The target is an AMP-binding protein from Actinomycetes, and the sequence used here may be just one domain of it. The site combines helical faces rich in charged side chains with a short strand, neighbouring loops and a few hydrophobic residues. The binder is a nanobody of 117 residues.

Target sequence: MTDPRPMSATLCDAFQRTAAVAPDTVALRTVGATRTVTWRALAEDVRLLAAGLAGLGVRRGDTVALMMTNRVEFFPVDLAAQHLGAIPFSVYNTLPAAQLAHVLRNSGSRVMVCETQYLPVVRESGVAVEHLILVDGDEVPAGGEETRTADDETMTYGDEAKPAEGTLSLEILRARGRANTSFDFDAAWRAVQPDDVL

Starting nanobody: QVQLVESGGGLVQAGGSLRLSCAASGINVDFHKMAWYRQDPGKQRALVARIFSPGWIDYDDSVKGRFTISRDNAKNTVHLQMNSLKPEDTAVYYCNARDAEERRDYWGQGTQVTVSS

Co-folded model of the target and the binder:
Amino acid sequence: MTDPRPMSATLCDAFQRTAAVAPDTVALRTVGATRTVTWRALAEDVRLLAAGLAGLGVRRGDTVALMMTNRVEFFPVDLAAQHLGAIPFSVYNTLPAAQLAHVLRNSGSRVMVCETQYLPVVRESGVAVEHLILVDGDEVPAGGEETRTADDETMTYGDEAKPAEGTLSLEILRARGRANTSFDFDAAWRAVQPDDVL
Amino acid sequence: QVQLVESGGGLVQAGGSLRLSCAASGINVDFHKMAWYRQDPGKQRALVARIFSPGWIDYDDSVKGRFTISRDNAKNTVHLQMNSLKPEDTAVYYCNARDAEERRDYWGQGTQVTVSS
């Protein structure tokens, strides 16, 4: 056996190097700068979320469906899937239930990450996604300065968790990742090949 | 049993500083979303600052650059360093912790901050 394979950098390798070199500089910022994320915090989040996804059974080559608006939480989720050698892919956030069902059946995704607002269309699709993760599932209901719809009683404190029944939040996924002590994160992302992520 | 106990509030002149502390028991501050909220009379509680488990930090616009949230994992405590205080910062400040798996919020009793001109 025969040709040695060329060594090449992956997105995961580039990410991990950048986070190591500049951990305290800003990696992500929201419009209006109310939220910033350092490279240190982003790298820790990627580590926890990758371990969490692995604990849910996400393996190299598996798909992870992402359905959300433009938001900074996209990046740690997307990067976590890539660090497993999984295939994160975006679903248009305007798809009606029948088209969403087609996409989910075709991808075979067992894990989907979305916003709470898309729960009705995901459930109407009739596809039983094994794990549904809500990127906004940890937010306290709006009071005062946080953005909310003024007349939406479902946004009152304490009750929004019922519509989210049967789902995980990012903090739950992070907690499960922290508990997944048998997962070797460094071994996983170092095993990623340049052609694992499209 | 989760308990949150705030301290460090009081009366201070405008331009001064206070350091609020939230001592937690029954929950690890490094593993949970922790936050400071303020409440004005007759109003809902409003977010001031929060820190997510991996270290993401959010600030309300009105305090950005003046207030700093931090965790002291050794003492299981969350702090809010409040610099350049203004009369409009006068409120009752509450510590909040979220147990994500139980989907439950815990609150302290609140500590009064009063900023005089």

All structures and changes in binding described here come from computation, not experiment. Numbering runs sequentially along each chain instead of following an antibody scheme.

In the starting model, the nanobody's CDR2 lies across the target's T34 to V37 stretch and the helices bearing D45 and E171, with W56 among the target's V37, V72 and P76. CDR1 reaches the target's D138 and R178, and CDR3 meets its I172 and R176. Each round alters the working design, the best nanobody so far, and is compared with it.

## Round 1: R50->F

R50->F in CDR2 makes computed binding go down sharply. The original arginine sits near the target's R35, so removing a positive charge might seem helpful. Yet the phenylalanine variant cannot be placed reliably on the target. A rigid ring may fit poorly where a flexible, polar chain lay.

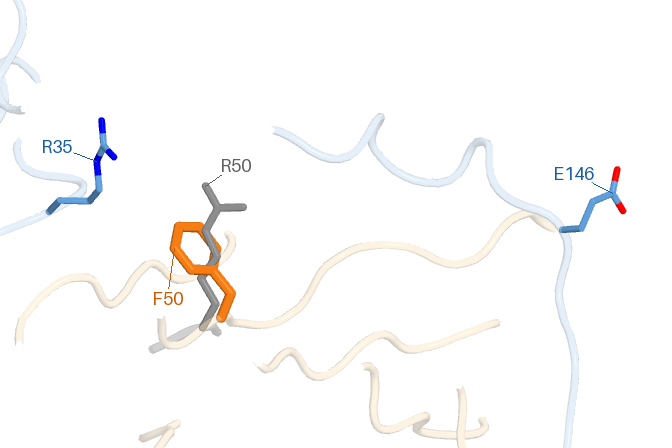
R50->F near the target's R35 and E146, with the old side chain in gray, the new one in orange and target residues in blue. Throughout, dashed lines are the polar contacts of just the one model drawn; the text counts only contacts that most of the models share.

## Round 2: D58->L

The CDR2 substitution D58->L is predicted to be strongly deleterious. The aspartate rests against the target's R35 and forms a salt bridge with it. Leucine has no charge to offer, and no dependable binding mode emerges, which suggests that the charge pair helps anchor the loop.

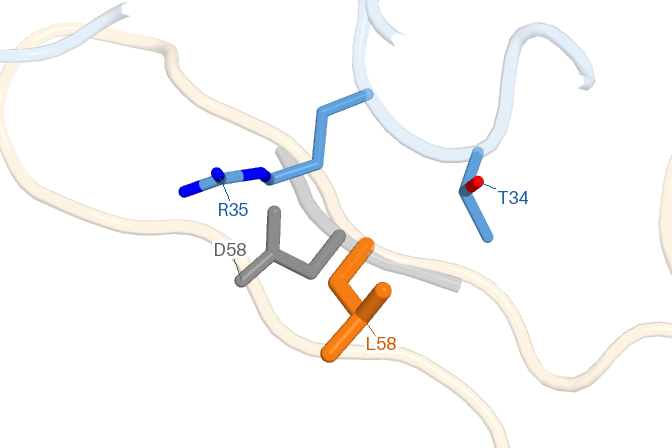
D58->L beside the target's T34 and R35.

## Round 3: P54->L

With P54->L in CDR2, predicted affinity decreases greatly. Proline nestles against the target's E44, D45 and R174, whereas the leucine variant has no well-defined position on the target. A larger, branched side chain may be too much for this space.

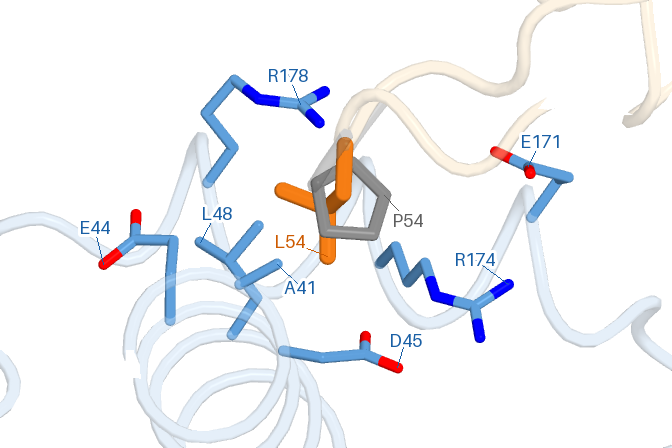
P54->L with target residues including E44, D45 and R174.

## Round 4: R50->Y

The modelled interface deteriorates badly with R50->Y. Like phenylalanine, tyrosine removes the positive charge near the target's R35 and leaves the complex uncertain. Adding a hydroxyl brings no rescue, so the ring's shape or the loss of arginine itself may be the problem.

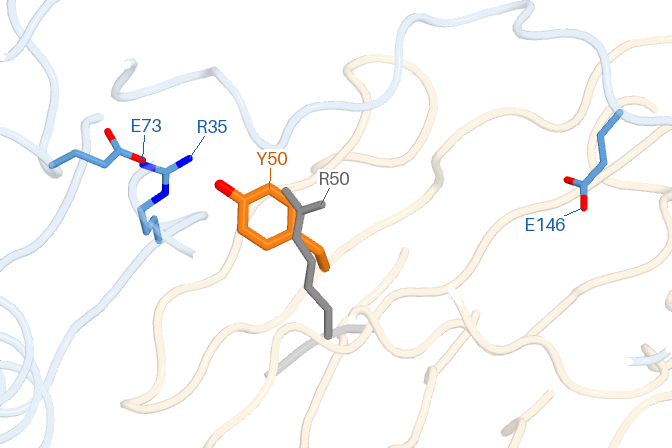
R50->Y with the target's R35, E73 and E146.

## Round 5: F52->Q

F52->Q in CDR2 is expected to reduce affinity substantially. The phenylalanine lies against the target's E171. Glutamine could in principle hydrogen bond to that glutamate, but no trustworthy complex results. Even a charged residue has a carbon stem, and a broad ring probably covers it better than a flexible amide does.

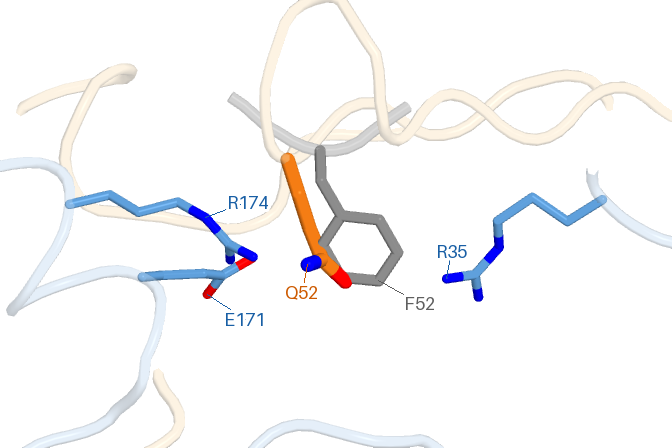
F52->Q among the target's R35, E171 and R174.

## Round 6: P54->K

Computed binding goes down steeply after P54->K. Lysine might look like a partner for the target's E44 and D45, which proline touches, but the model finds no convincing arrangement. Its length, or repulsion from the target's R174, may outweigh any attraction.

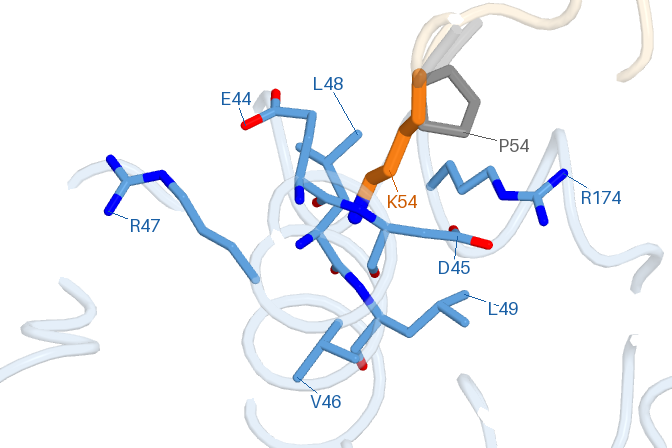
P54->K laid onto the earlier design's pose, near target residues including E44, D45 and R174.

## Round 7: G55->S

G55->S in CDR2 is predicted to be highly deleterious. The glycine only grazes the target's A41, yet with serine the nanobody's placement becomes unreliable. Glycine may be needed because it allows backbone angles that other residues resist, or because there is no room for a side chain.

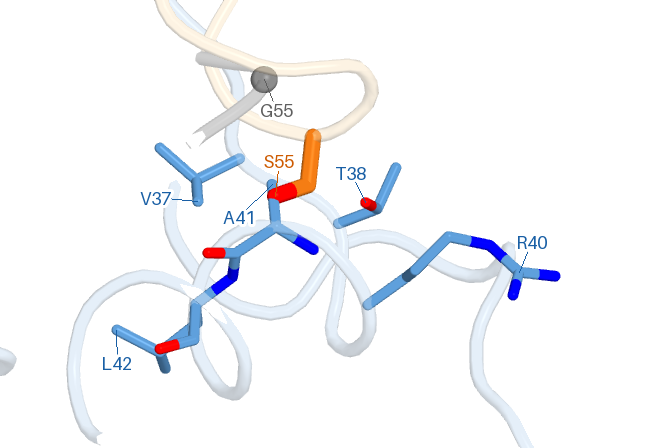
G55->S laid onto the earlier design's pose, near target residues including V37 and A41.

## Round 8: D30->N

Predicted affinity increases with D30->N in CDR1. Both aspartate and asparagine make only marginal contact with the target's R178, and elsewhere the framework residue Q44 loses its contact with the target's G143. The substitution removes a negative charge, but the contacts do not explain the gain. N30 enters the working design.

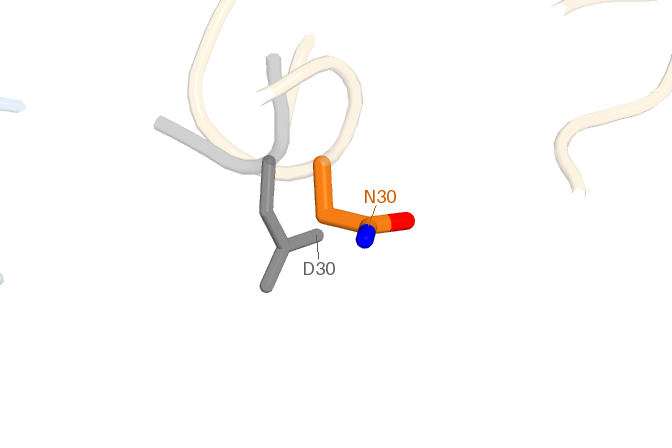
D30->N, with no target residue close enough to be drawn.

## Round 9: P54->Y

P54->Y causes a large decrease in predicted affinity. Proline's snug contact with the target's E44, D45 and R174 gives way to a complex that cannot be modelled with confidence. Hydrophobic, charged and aromatic replacements have now fared alike, pointing to either limited space or a need for proline's rigidity.

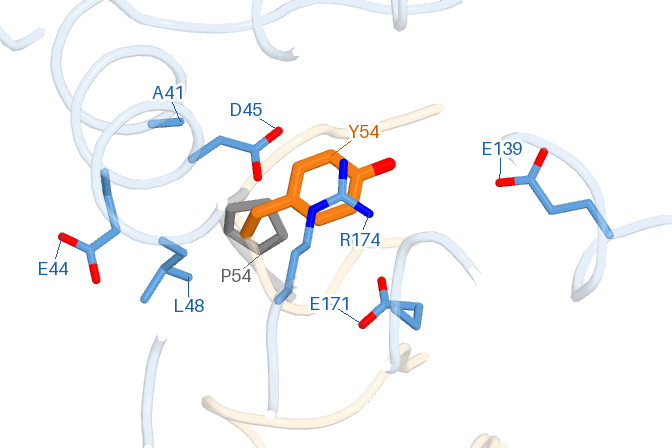
P54->Y with target residues including E44, D45 and R174.

## Round 10: R50->K and Y59->F

Together, the CDR2 substitutions R50->K and Y59->F make the modelled interface deteriorate severely. Lysine remains near the target's R35 but lacks the hydrogen bond that R50 makes to the target's E139 backbone in the working design. F59 preserves the main-chain hydrogen bond to the target's T34.

The nanobody also shifts. Its K33 loses a hydrogen bond to the target's D138 backbone, while F52 and the S53 backbone lose their hold on the target's E171. New contacts, from S53, P54 and R98 to the target's R178, A41 and E160 respectively, evidently do not compensate. Neither substitution is tested alone, so the loss cannot be assigned to one.

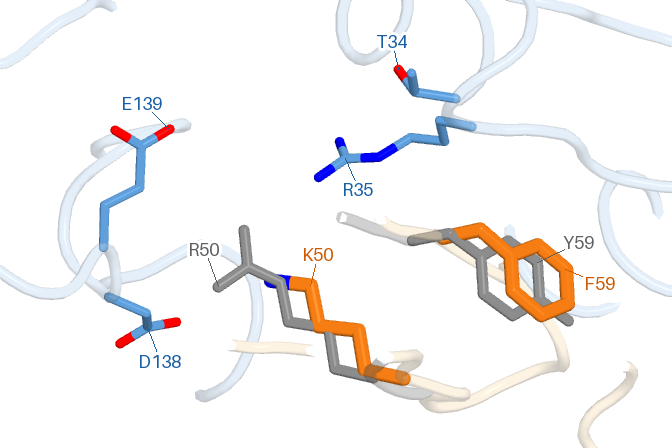
R50->K and Y59->F with the target's T34, R35, D138 and E139.

## Round 11: N30->S

N30->S is predicted to be neutral. Serine, like asparagine, only brushes the target's R178. Either small, uncharged polar residue seems to suit this peripheral position, and the working design keeps N30.

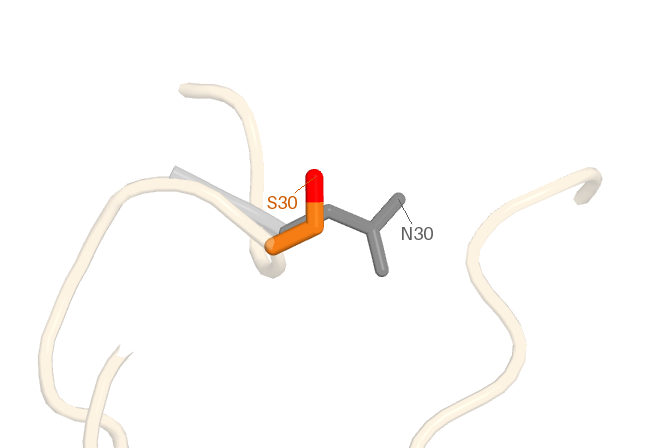
N30->S, with no target residue near enough to appear.

## Round 12: P54->A

Computed binding is about the same with P54->A. Alanine still touches the target's D45 and R174 but no longer E44, and the nanobody shifts, with R50 moving away from the target's R35. Since alanine is tolerated where leucine, lysine and tyrosine are not, small size seems to matter more than proline's ring. The working design retains P54.

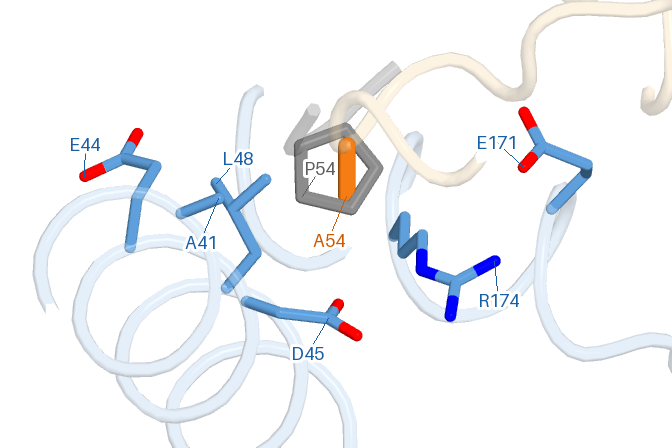
P54->A with target residues including E44, D45 and R174.

## Round 13: D58->E

D58->E is expected to reduce affinity. Glutamate keeps the salt bridge to the target's R35 and lies against that side chain, but the nanobody moves. R50 draws away from the same arginine, F52 loses contact with the target's E171, and A100 with its I172. Keeping the charge is less damaging than introducing leucine, but the extra methylene appears to push other contacts out of register.

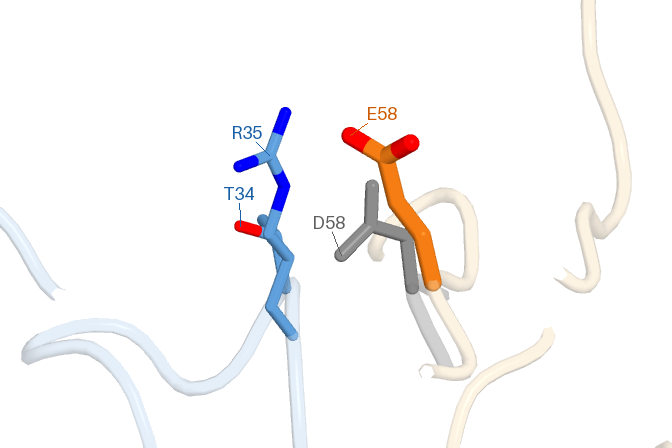
D58->E beside the target's T34 and R35.

## Round 14: S53->Y and P54->K

Pairing S53->Y with P54->K in CDR2 makes predicted affinity decrease drastically. Serine hydrogen bonds to the target's E171 through both backbone and side chain, and proline meets the target's E44, D45 and R174. The double variant has no credible placement. Because P54->K has a similar effect alone, this says little about tyrosine at position 53.

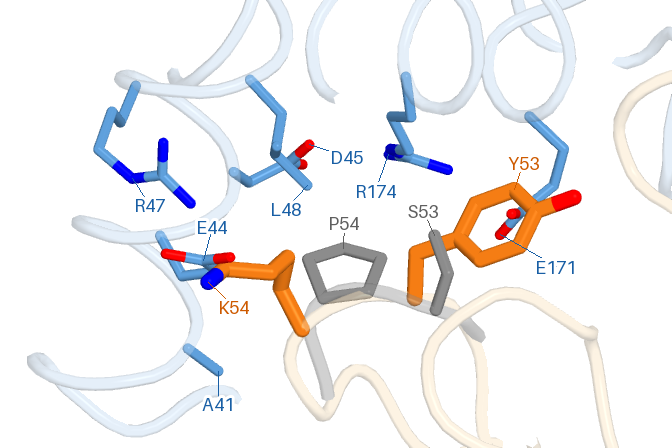
S53->Y and P54->K laid onto the earlier design's pose, near target residues including D45, E171 and R174.

## Round 15: F31->M

F31->M in CDR1 leaves predicted affinity essentially unchanged. Methionine rests against the target's R178 just as phenylalanine does, suggesting that this contact needs nonpolar bulk but not necessarily a ring. F31 stays in the working design.

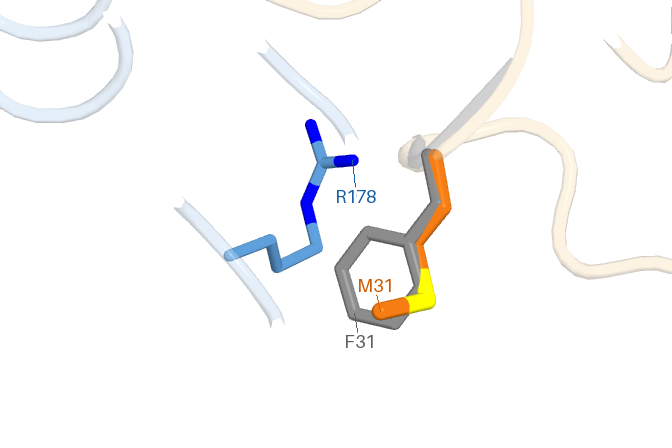
F31->M against the target's R178.

## Round 16: K33->M and Y106->M

The modelled interface improves with K33->M in CDR1 and Y106->M in CDR3. Lysine's hydrogen bond to the target's D138 backbone is replaced by methionine lying against both D138 and E171. Position 106 has no persistent target contact before or after.

Elsewhere, the nanobody's R98 now hydrogen bonds to the target's D138 backbone, the F31 backbone hydrogen bonds to the target's R178, and E101 settles against its R176. Methionine may fill the space between the two acids while R98 takes over lysine's bonding role, although neither substitution can be credited separately. Both join the working design.

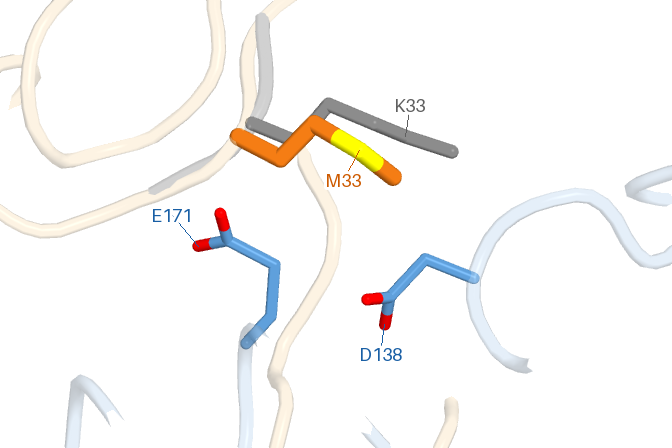
K33->M with the target's D138 and E171.

## Round 17: I57->L

Computed binding goes up with I57->L in CDR2. Isoleucine makes only glancing contact with the target's R35, whereas leucine forms a main-chain hydrogen bond with its T36. The nanobody's F52 also gains contact with the target's R35. As the new bond involves only backbone atoms, leucine probably acts indirectly: without a branch at the beta carbon, it may let CDR2 lie closer to the target strand. L57 is carried forward.

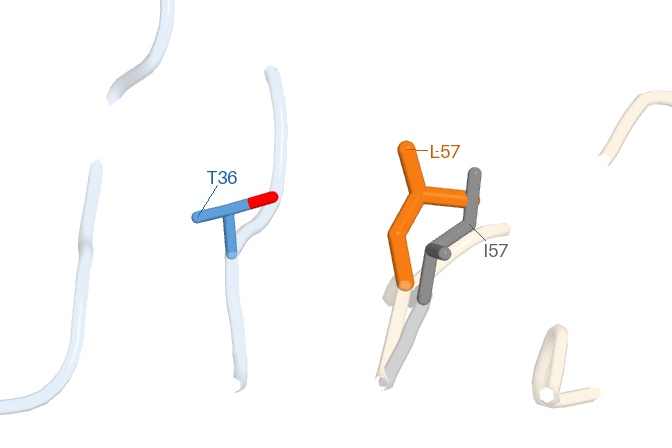
I57->L beside the target's T36.

## Round 18: G55->R

G55->R is predicted to be severely deleterious. Glycine's faint contact with the target's A41 is replaced by no reliable binding arrangement at all. Small serine and long arginine have similar effects, supporting the inference that this position needs glycine's backbone freedom or its lack of a side chain.

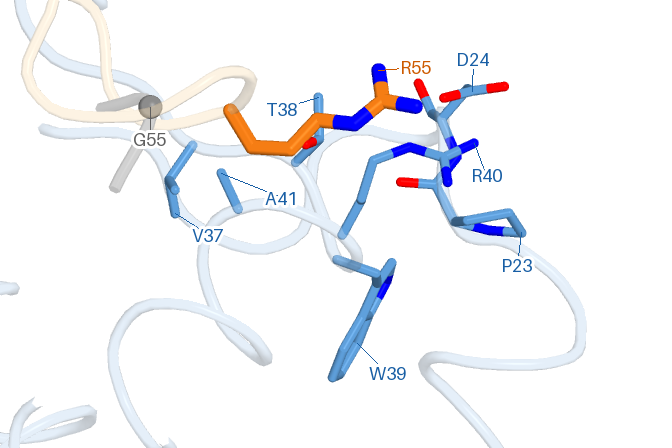
G55->R laid onto the earlier design's pose, near target residues including T38, R40 and A41.

## The final design and what the target wants

The best design is the one from round 17, carrying D30->N, K33->M, I57->L and Y106->M. Its predicted affinity is far higher than that of the starting nanobody, and its interface is modelled with confidence.

Final nanobody: QVQLVESGGGLVQAGGSLRLSCAASGINVNFHMMAWYRQDPGKQRALVARIFSPGWLDYDDSVKGRFTISRDNAKNTVHLQMNSLKPEDTAVYYCNARDAEERRDMWGQGTQVTVSS

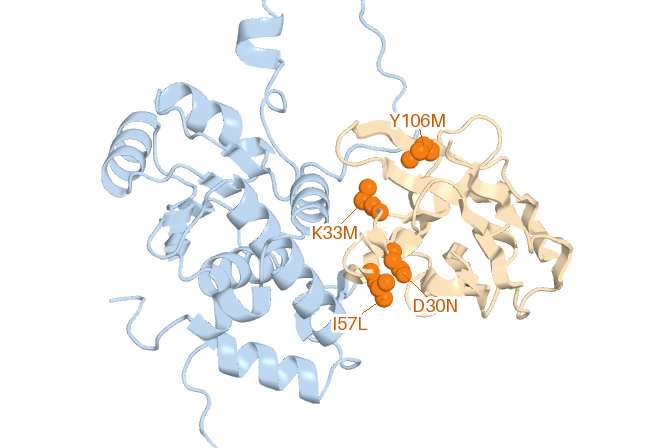
The whole final complex, with the target in pale blue, the nanobody in pale orange and side chains that differ from the start as orange spheres.

The predictions favor a closely fitted CDR2 as the core of the interface. It needs an aromatic F52 against the target's R35 and E171, a small proline or alanine at 54, glycine at 55, and a short acid, D58, paired with the target's R35. Leucine is preferred to isoleucine at 57, where the backbone bonds to the target's T36, alongside the bond from Y59 to its T34. R50 is best kept despite the positive charge nearby. S53 bonds to the target's E171, and W56 covers its L28, V37, V72 and P76 while bonding to D45, though neither is varied alone.

Around this core, the models favor a small uncharged residue at 30, nonpolar bulk at 31 and methionine at 33, the last tested only together with M106. CDR3 adds contacts left unchanged in sequence: R98 and R103 bond to the target's loop backbones, A100 meets its E171 and I172, and E101 pairs with its R176.

The predictions argue against rings at 50, glutamine at 52, bulk at 54, side chains at 55, and an uncharged or longer residue at 58. On this highly charged surface, they suggest that fit matters at least as much as matching charges.